Side-chain requirements of a minibinder against ribosomal protein bS20

A helical surface crowded with lysine and arginine poses a particular problem: a binder must accommodate many flexible, well-hydrated positive charges, with only scattered nonpolar and acidic residues between them. The site examined here was such a surface, on small ribosomal subunit protein bS20 from Corynebacterium urealyticum.

Target sequence: MANIKQTKKRVLTNEIARQRNKAVRSRLRTESRKFHALVEAGDKDAAEKQMRVAARLYDKAVTKGVLHRNNAANKKSRMAAHLNGMK

Starting binder, 90 residues: SEELYEELVEALEEMAEDGNEKAKELLKDPEMLRQVVEYFIQNQGDYLRFLIRAYKQARAEGSKDLEEYAAKALADFVKDTAEDVEEDND

The predicted pose of the binder on its target:
């Protein structure tokens, strides 16, 4: 059985990891919303730039262990489809 | 946001005095640190505040292992966010 000091350390390290993952997901959500808003506005050049920002963050999220590679690939593919569907 | 910036700088200065090389490098560019804080407030304010508080609490309690863990997490996060700010400003 872990002593009180080891349990406190494990609680803190788990909480840091949880909060980090939450922050990474929150930023992804924010940048994805910006992309979709630019698509809705019809601003293809800005949407393409924002897609590159969001795609980089998805790649970093995989490296950080926050997202599975397949999940990130699906999200990036869907953004590219939205962009390519713009007139 | 001035208060959060001052808390961040204070933590980084303490870490640099203890030999943290990443903190020393981050302190060389105070304008970038301000941009990191502003970027973070808009997107992720809870995490930066949490990390600073975790670091300071562990330091005040004398929990050296926890302090080092929190310091590493803080320095890594600030460095990573600074890189994102630079790329987004491109």

Each step applied one or two mutations to the working design, the best variant up to that point. Mutations always refer to the binder. All structures and binding effects were computed rather than measured, and may be mistaken.

Step 1. E87F replaced a glutamate in helix 5, whose contacts were unknown because the starting design could not be placed reliably on the target. In the E87F variant, predicted recognition of the target was far better, and it became the working design. F87 lay against target R52, V53 and R56. The ring probably suited a nonpolar patch formed by the valine and the aliphatic stems of the arginines.

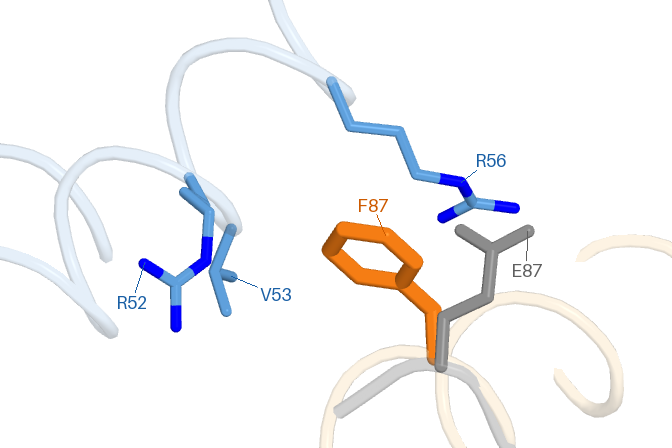
E87F with target R52, V53 and R56; the old side chain is gray, the new one orange and target residues blue. Here and below, any dashes link polar atoms that lie close in one sampled model; a bond that most other predictions lack is treated as absent in the text.

Step 2. D84K reversed the charge of a helix 5 aspartate that formed salt bridges with target R27, R56 and K60. Mutant D84K showed greatly diminished binding in the model and was set aside. No reliable binding arrangement remained. Lysine presumably both removed the bridges and repelled this basic cluster.

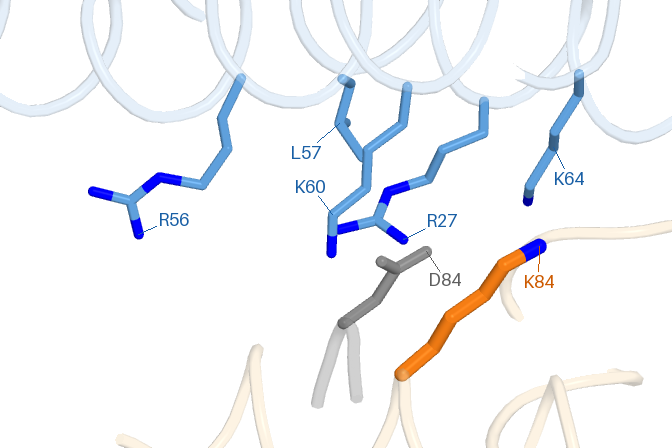
D84K with target R27, R56, L57, K60 and K64.

Step 3. N43M changed a loop asparagine that rested against target R27. By the model's reckoning, the N43M variant was a weaker binder than the working design, so asparagine stayed. Methionine still met R27 and also reached target T30. These contacts did not explain the decline, although a small polar residue may suit the loop better.

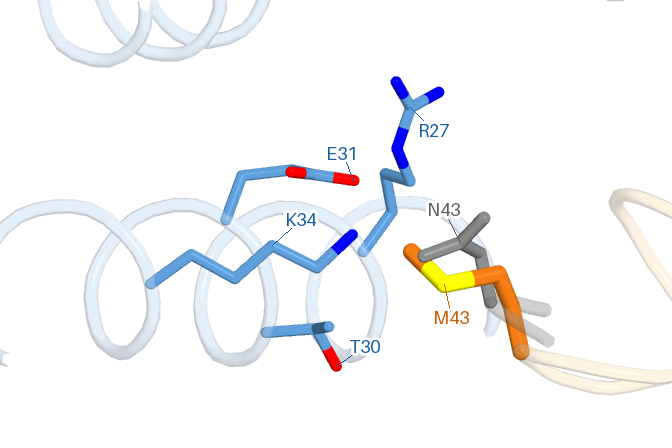
N43M with target R27, T30, E31 and K34.

Step 4. D84E added one methylene group to the aspartate that bridged target R27, R56 and K60, keeping its charge. Owing to D84E, the modelled complex weakened sharply, and the mutation was dropped. The binder could no longer be positioned with confidence. Together with D84K, this suggested that negative charge alone was insufficient and that the shorter reach of aspartate mattered.

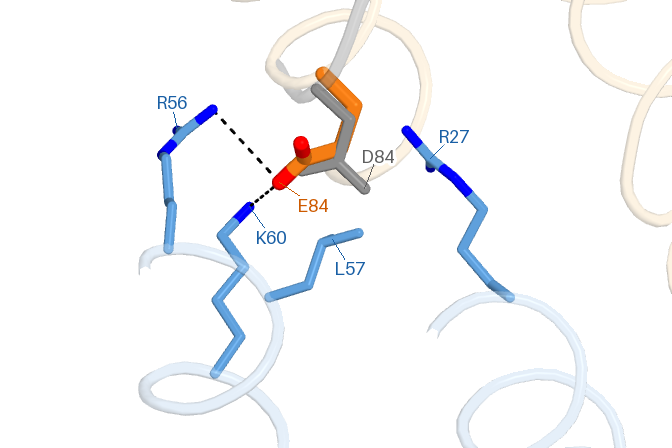
D84E with target R27, R56, L57 and K60.

Step 5. D88Q neutralized a helix 5 aspartate that formed a salt bridge with target R27 and touched target V53. Where D88Q was made, predicted affinity was about the same, and the working design was unchanged. Glutamine hydrogen-bonded to R27 and kept the V53 contact, so the charge at this position appeared dispensable.

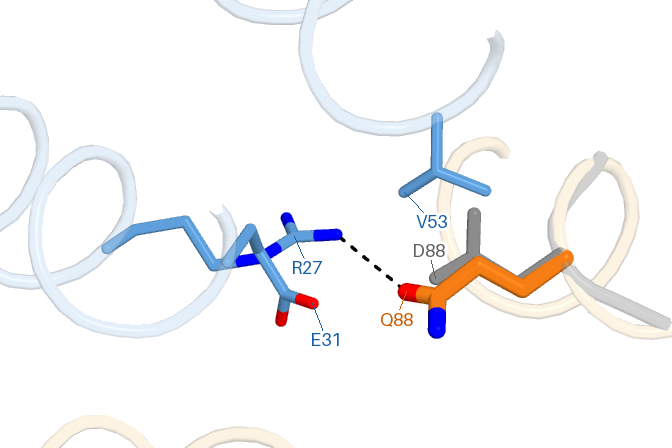
D88Q with target R27, E31 and V53.

Step 6. L66Y put an aromatic ring in place of a helix 5 leucine lying against target K9 and L12. In the L66Y variant, computed recognition of the target was essentially intact, and leucine was retained. Tyrosine contacted L12, while binder D65 took up contact with K9, perhaps compensating for what position 66 gave up.

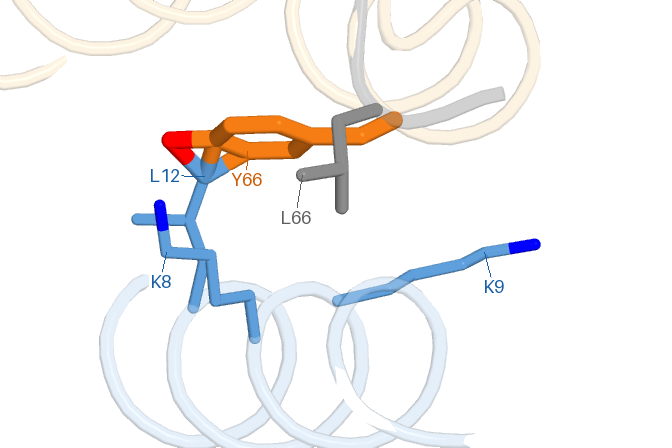
L66Y with target K8, K9 and L12.

Step 7. Y39Q replaced a helix 3 tyrosine that leaned on target R27 and hydrogen-bonded to it. Mutant Y39Q roughly preserved predicted binding and was not adopted. Glutamine only grazed R27, but binder N43 gained a hydrogen bond to target T30. The tyrosine's contacts therefore seemed either minor or replaceable.

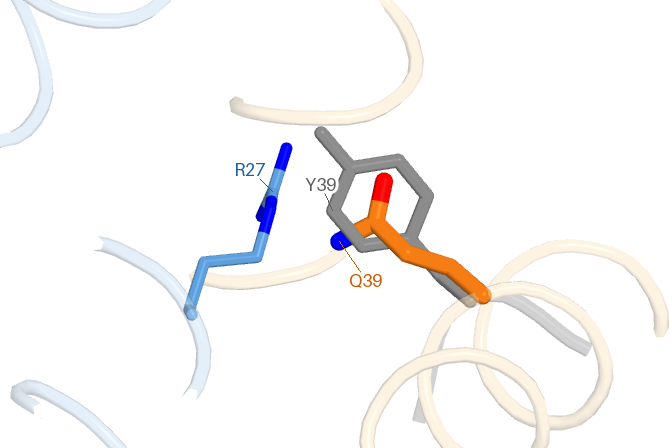
Y39Q with target R27.

Step 8. D88M and D90Q together removed two acidic side chains near the C terminus. D88 had paired with target R27 and touched V53, while the loop residue D90 had only brushed target K49. By the model's reckoning, the double variant was a stronger binder than the working design, and both mutations were carried forward. M88 lay against V53 without the salt bridge, and Q90 made no lasting contact. Methionine may have extended the nonpolar contact beside binder F87, but neither mutation was tested alone.

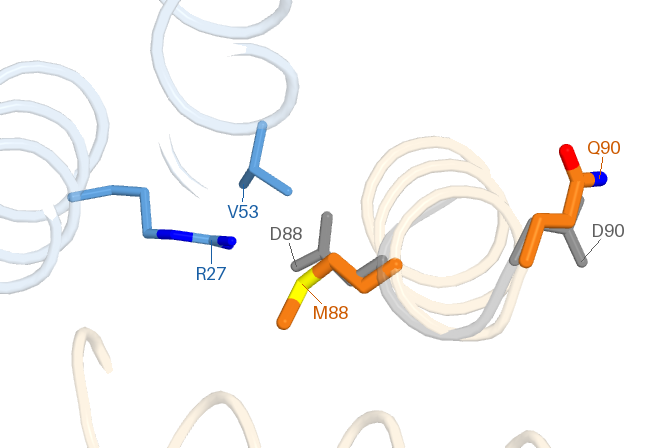
D88M and D90Q with target R27 and V53.

Step 9. Y39K and L66F changed, respectively, the tyrosine hydrogen-bonded to target R27 and the leucine against target K9 and L12. Owing to this pair, the predicted complex weakened, and neither was kept. K39 brought a positive charge close to R27. F66 contacted target L12, T13 and I16, while binder L51 lost its contact with I16. Repulsion, disturbed packing or both could have been responsible.

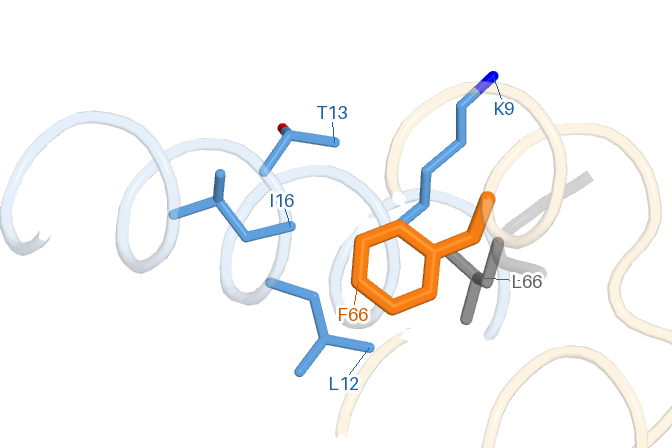
L66F with target K9, L12, T13 and I16.

Step 10. A54G altered a helix 4 alanine in glancing contact with target L12, and D80R altered a helix 5 aspartate that formed salt bridges with target K60 and K64. Where both were made, computed affinity fell steeply, and the pair was discarded. The model found no dependable placement for this variant. Arginine facing two lysines was a likely cause, although glycine could also have destabilized helix 4.

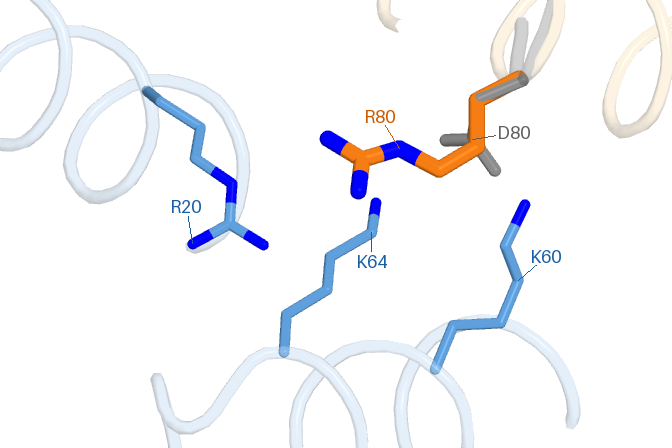
D80R, with the variant laid onto the earlier design's pose, beside target R20, K60 and K64.

Step 11. Q42F changed a helix 3 glutamine with no persistent target contact, while D80N replaced the aspartate bridging target K60 and K64 with its neutral amide. In this variant, predicted recognition of the target was poorer, and the working design stood. F42 also made no stable contact, and N80 only skimmed K60. Loss of the salt bridges was the simplest explanation, though an effect of Q42F could not be excluded.

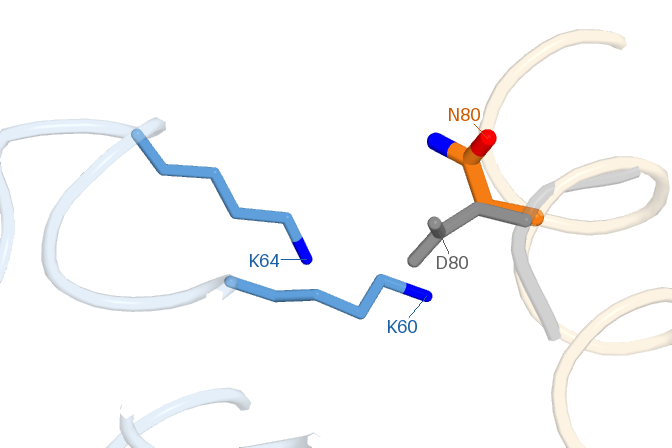
D80N with target K60 and K64.

Step 12. F40M replaced a helix 3 phenylalanine that had no sustained contact with the target. Mutant F40M showed greatly enhanced binding in the model and became the working design. Methionine itself scarcely reached target R27. However, binder Y39 gained a backbone hydrogen bond to R27, and binder Q42 gained hydrogen bonds to target R27 and K34. The benefit was probably indirect, with a slimmer, more flexible side chain letting its neighbors settle against the target.

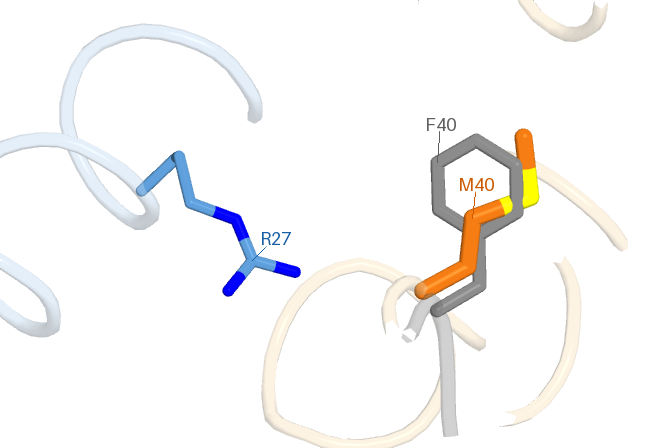
F40M with target R27.

Step 13. Y39D replaced the tyrosine, which now lay against target R27 and E31, hydrogen-bonding to E31 and, through its backbone, to R27. Owing to Y39D, the computed complex weakened, so tyrosine stayed. Aspartate formed a salt bridge with R27 but sat near the like charge of E31. Binder Q42 lost its bond to R27, binder Q44 left target A23 to bond with R27, and binder Q90 gained a backbone hydrogen bond to target K49. Repulsion and rearrangement apparently outweighed the new bridge.

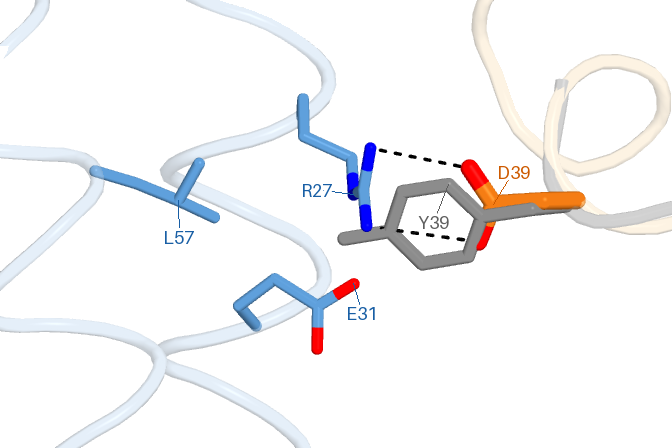
Y39D with target R27, E31 and L57.

Step 14. Q42I removed the glutamine hydrogen-bonded to target R27 and K34, and L66P replaced the leucine then resting on target K8, K9 and L12. Where both were made, predicted affinity dropped markedly, and neither was retained. I42 had no stable contact, P66 kept only K9, and binder N43 lost its backbone hydrogen bond to target S26. Proline may also have distorted helix 5, but the two mutations' effects could not be separated.

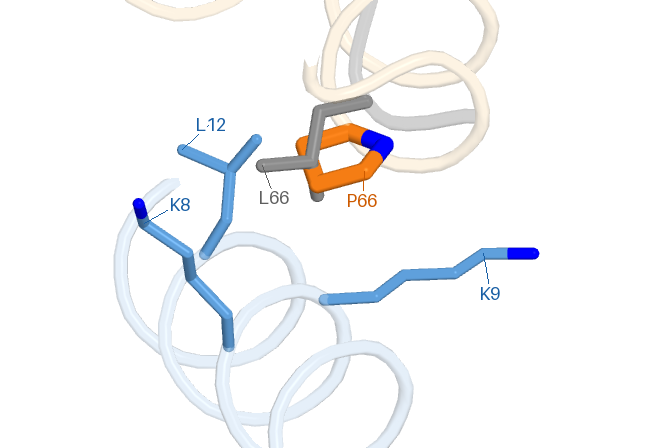
L66P with target K8, K9 and L12.

Step 15. E83D shortened a helix 5 glutamate in marginal contact with target R56. By the model's reckoning, the E83D variant was about as good a binder as the working design, which was left unchanged. Aspartate touched R56 just as lightly. Side-chain length seemed to matter little at this peripheral position, unlike at neighboring position 84.

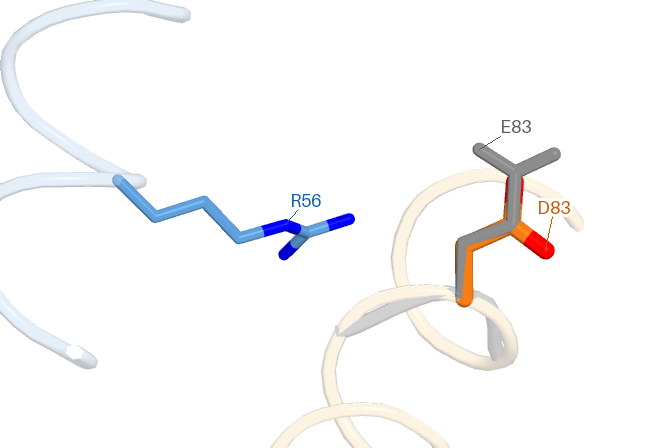
E83D with target R56.

Step 16. D80M substituted a nonpolar side chain for the aspartate paired with target K60 and K64. In the D80M variant, modelled recognition of the target was far poorer, and aspartate was kept. Methionine lay against both lysines, and binder N43 gained a hydrogen bond to target R27. These contacts apparently could not replace charge pairing, in agreement with the double mutants containing D80R and D80N.

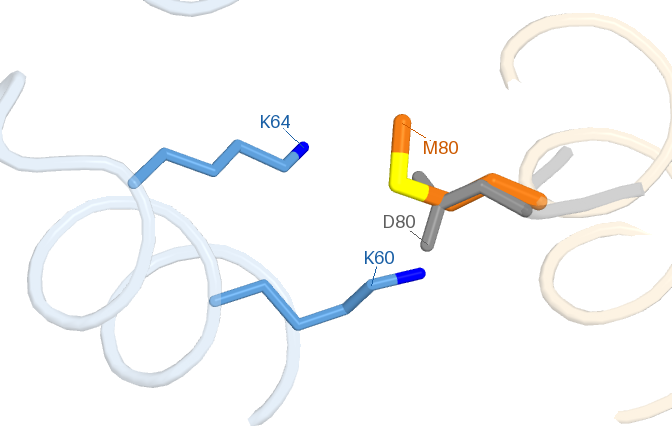
D80M with target K60 and K64.

Step 17. Y39G removed the side chain that lay against target R27 and E31 and hydrogen-bonded to E31. Mutant Y39G largely preserved predicted binding and was not carried forward. Glycine made no lasting contact, and the hydrogen bonds from binder Q42 to target R27 and K34, and from binder N43 to target S26, disappeared. Instead, binder I41 settled against target S26, R27 and T30. This alternative packing may have offset the losses.

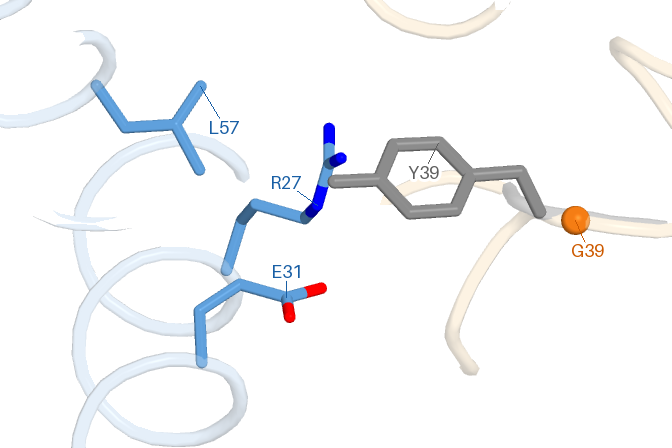
Y39G with target R27, E31 and L57.

The best design overall came from step 12 and carried F40M, E87F, D88M and D90Q. It was predicted to bind far better than the starting design, through a confidently modelled interface.

Final sequence: SEELYEELVEALEEMAEDGNEKAKELLKDPEMLRQVVEYMIQNQGDYLRFLIRAYKQARAEGSKDLEEYAAKALADFVKDTAEDVEFMNQ

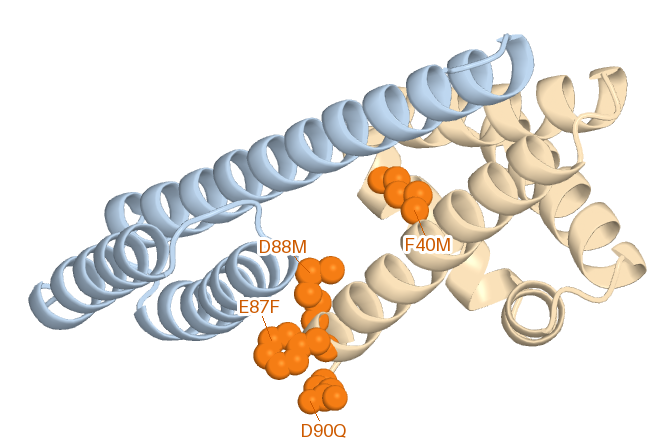
The whole final complex, with the target pale blue, the binder pale orange and side chains that differ from the start as orange spheres.

The predictions favored a binder whose helix 5 combined well-placed acidic residues with a nonpolar patch. Aspartate was preferred at position 80, facing target K60 and K64, and at position 84, facing target R56 and K60, where even glutamate was a poor substitute. Phenylalanine at 87 suited target R52, V53 and R56. Methionine at 88 also met V53, though its benefit was seen only together with D90Q.

Around target R27, the predictions favored methionine over phenylalanine at binder position 40, with polar Q42, N43 and Q44 supplying hydrogen bonds. Position 39 accepted neutral tyrosine, glutamine or glycine. Binder Y47, F50, L51, Y69 and A73 covered the target helix from T13 to A23 with aromatic and aliphatic side chains, but were not varied. Position 66 accepted leucine or tyrosine against target L12.

The predictions argued against removing the negative charge at 80, lengthening or reversing the acid at 84, and placing methionine at 43. They also disfavored charge at 39, near the oppositely charged target R27 and E31, and proline at 66, although the evidence for lysine and proline came only from double mutants.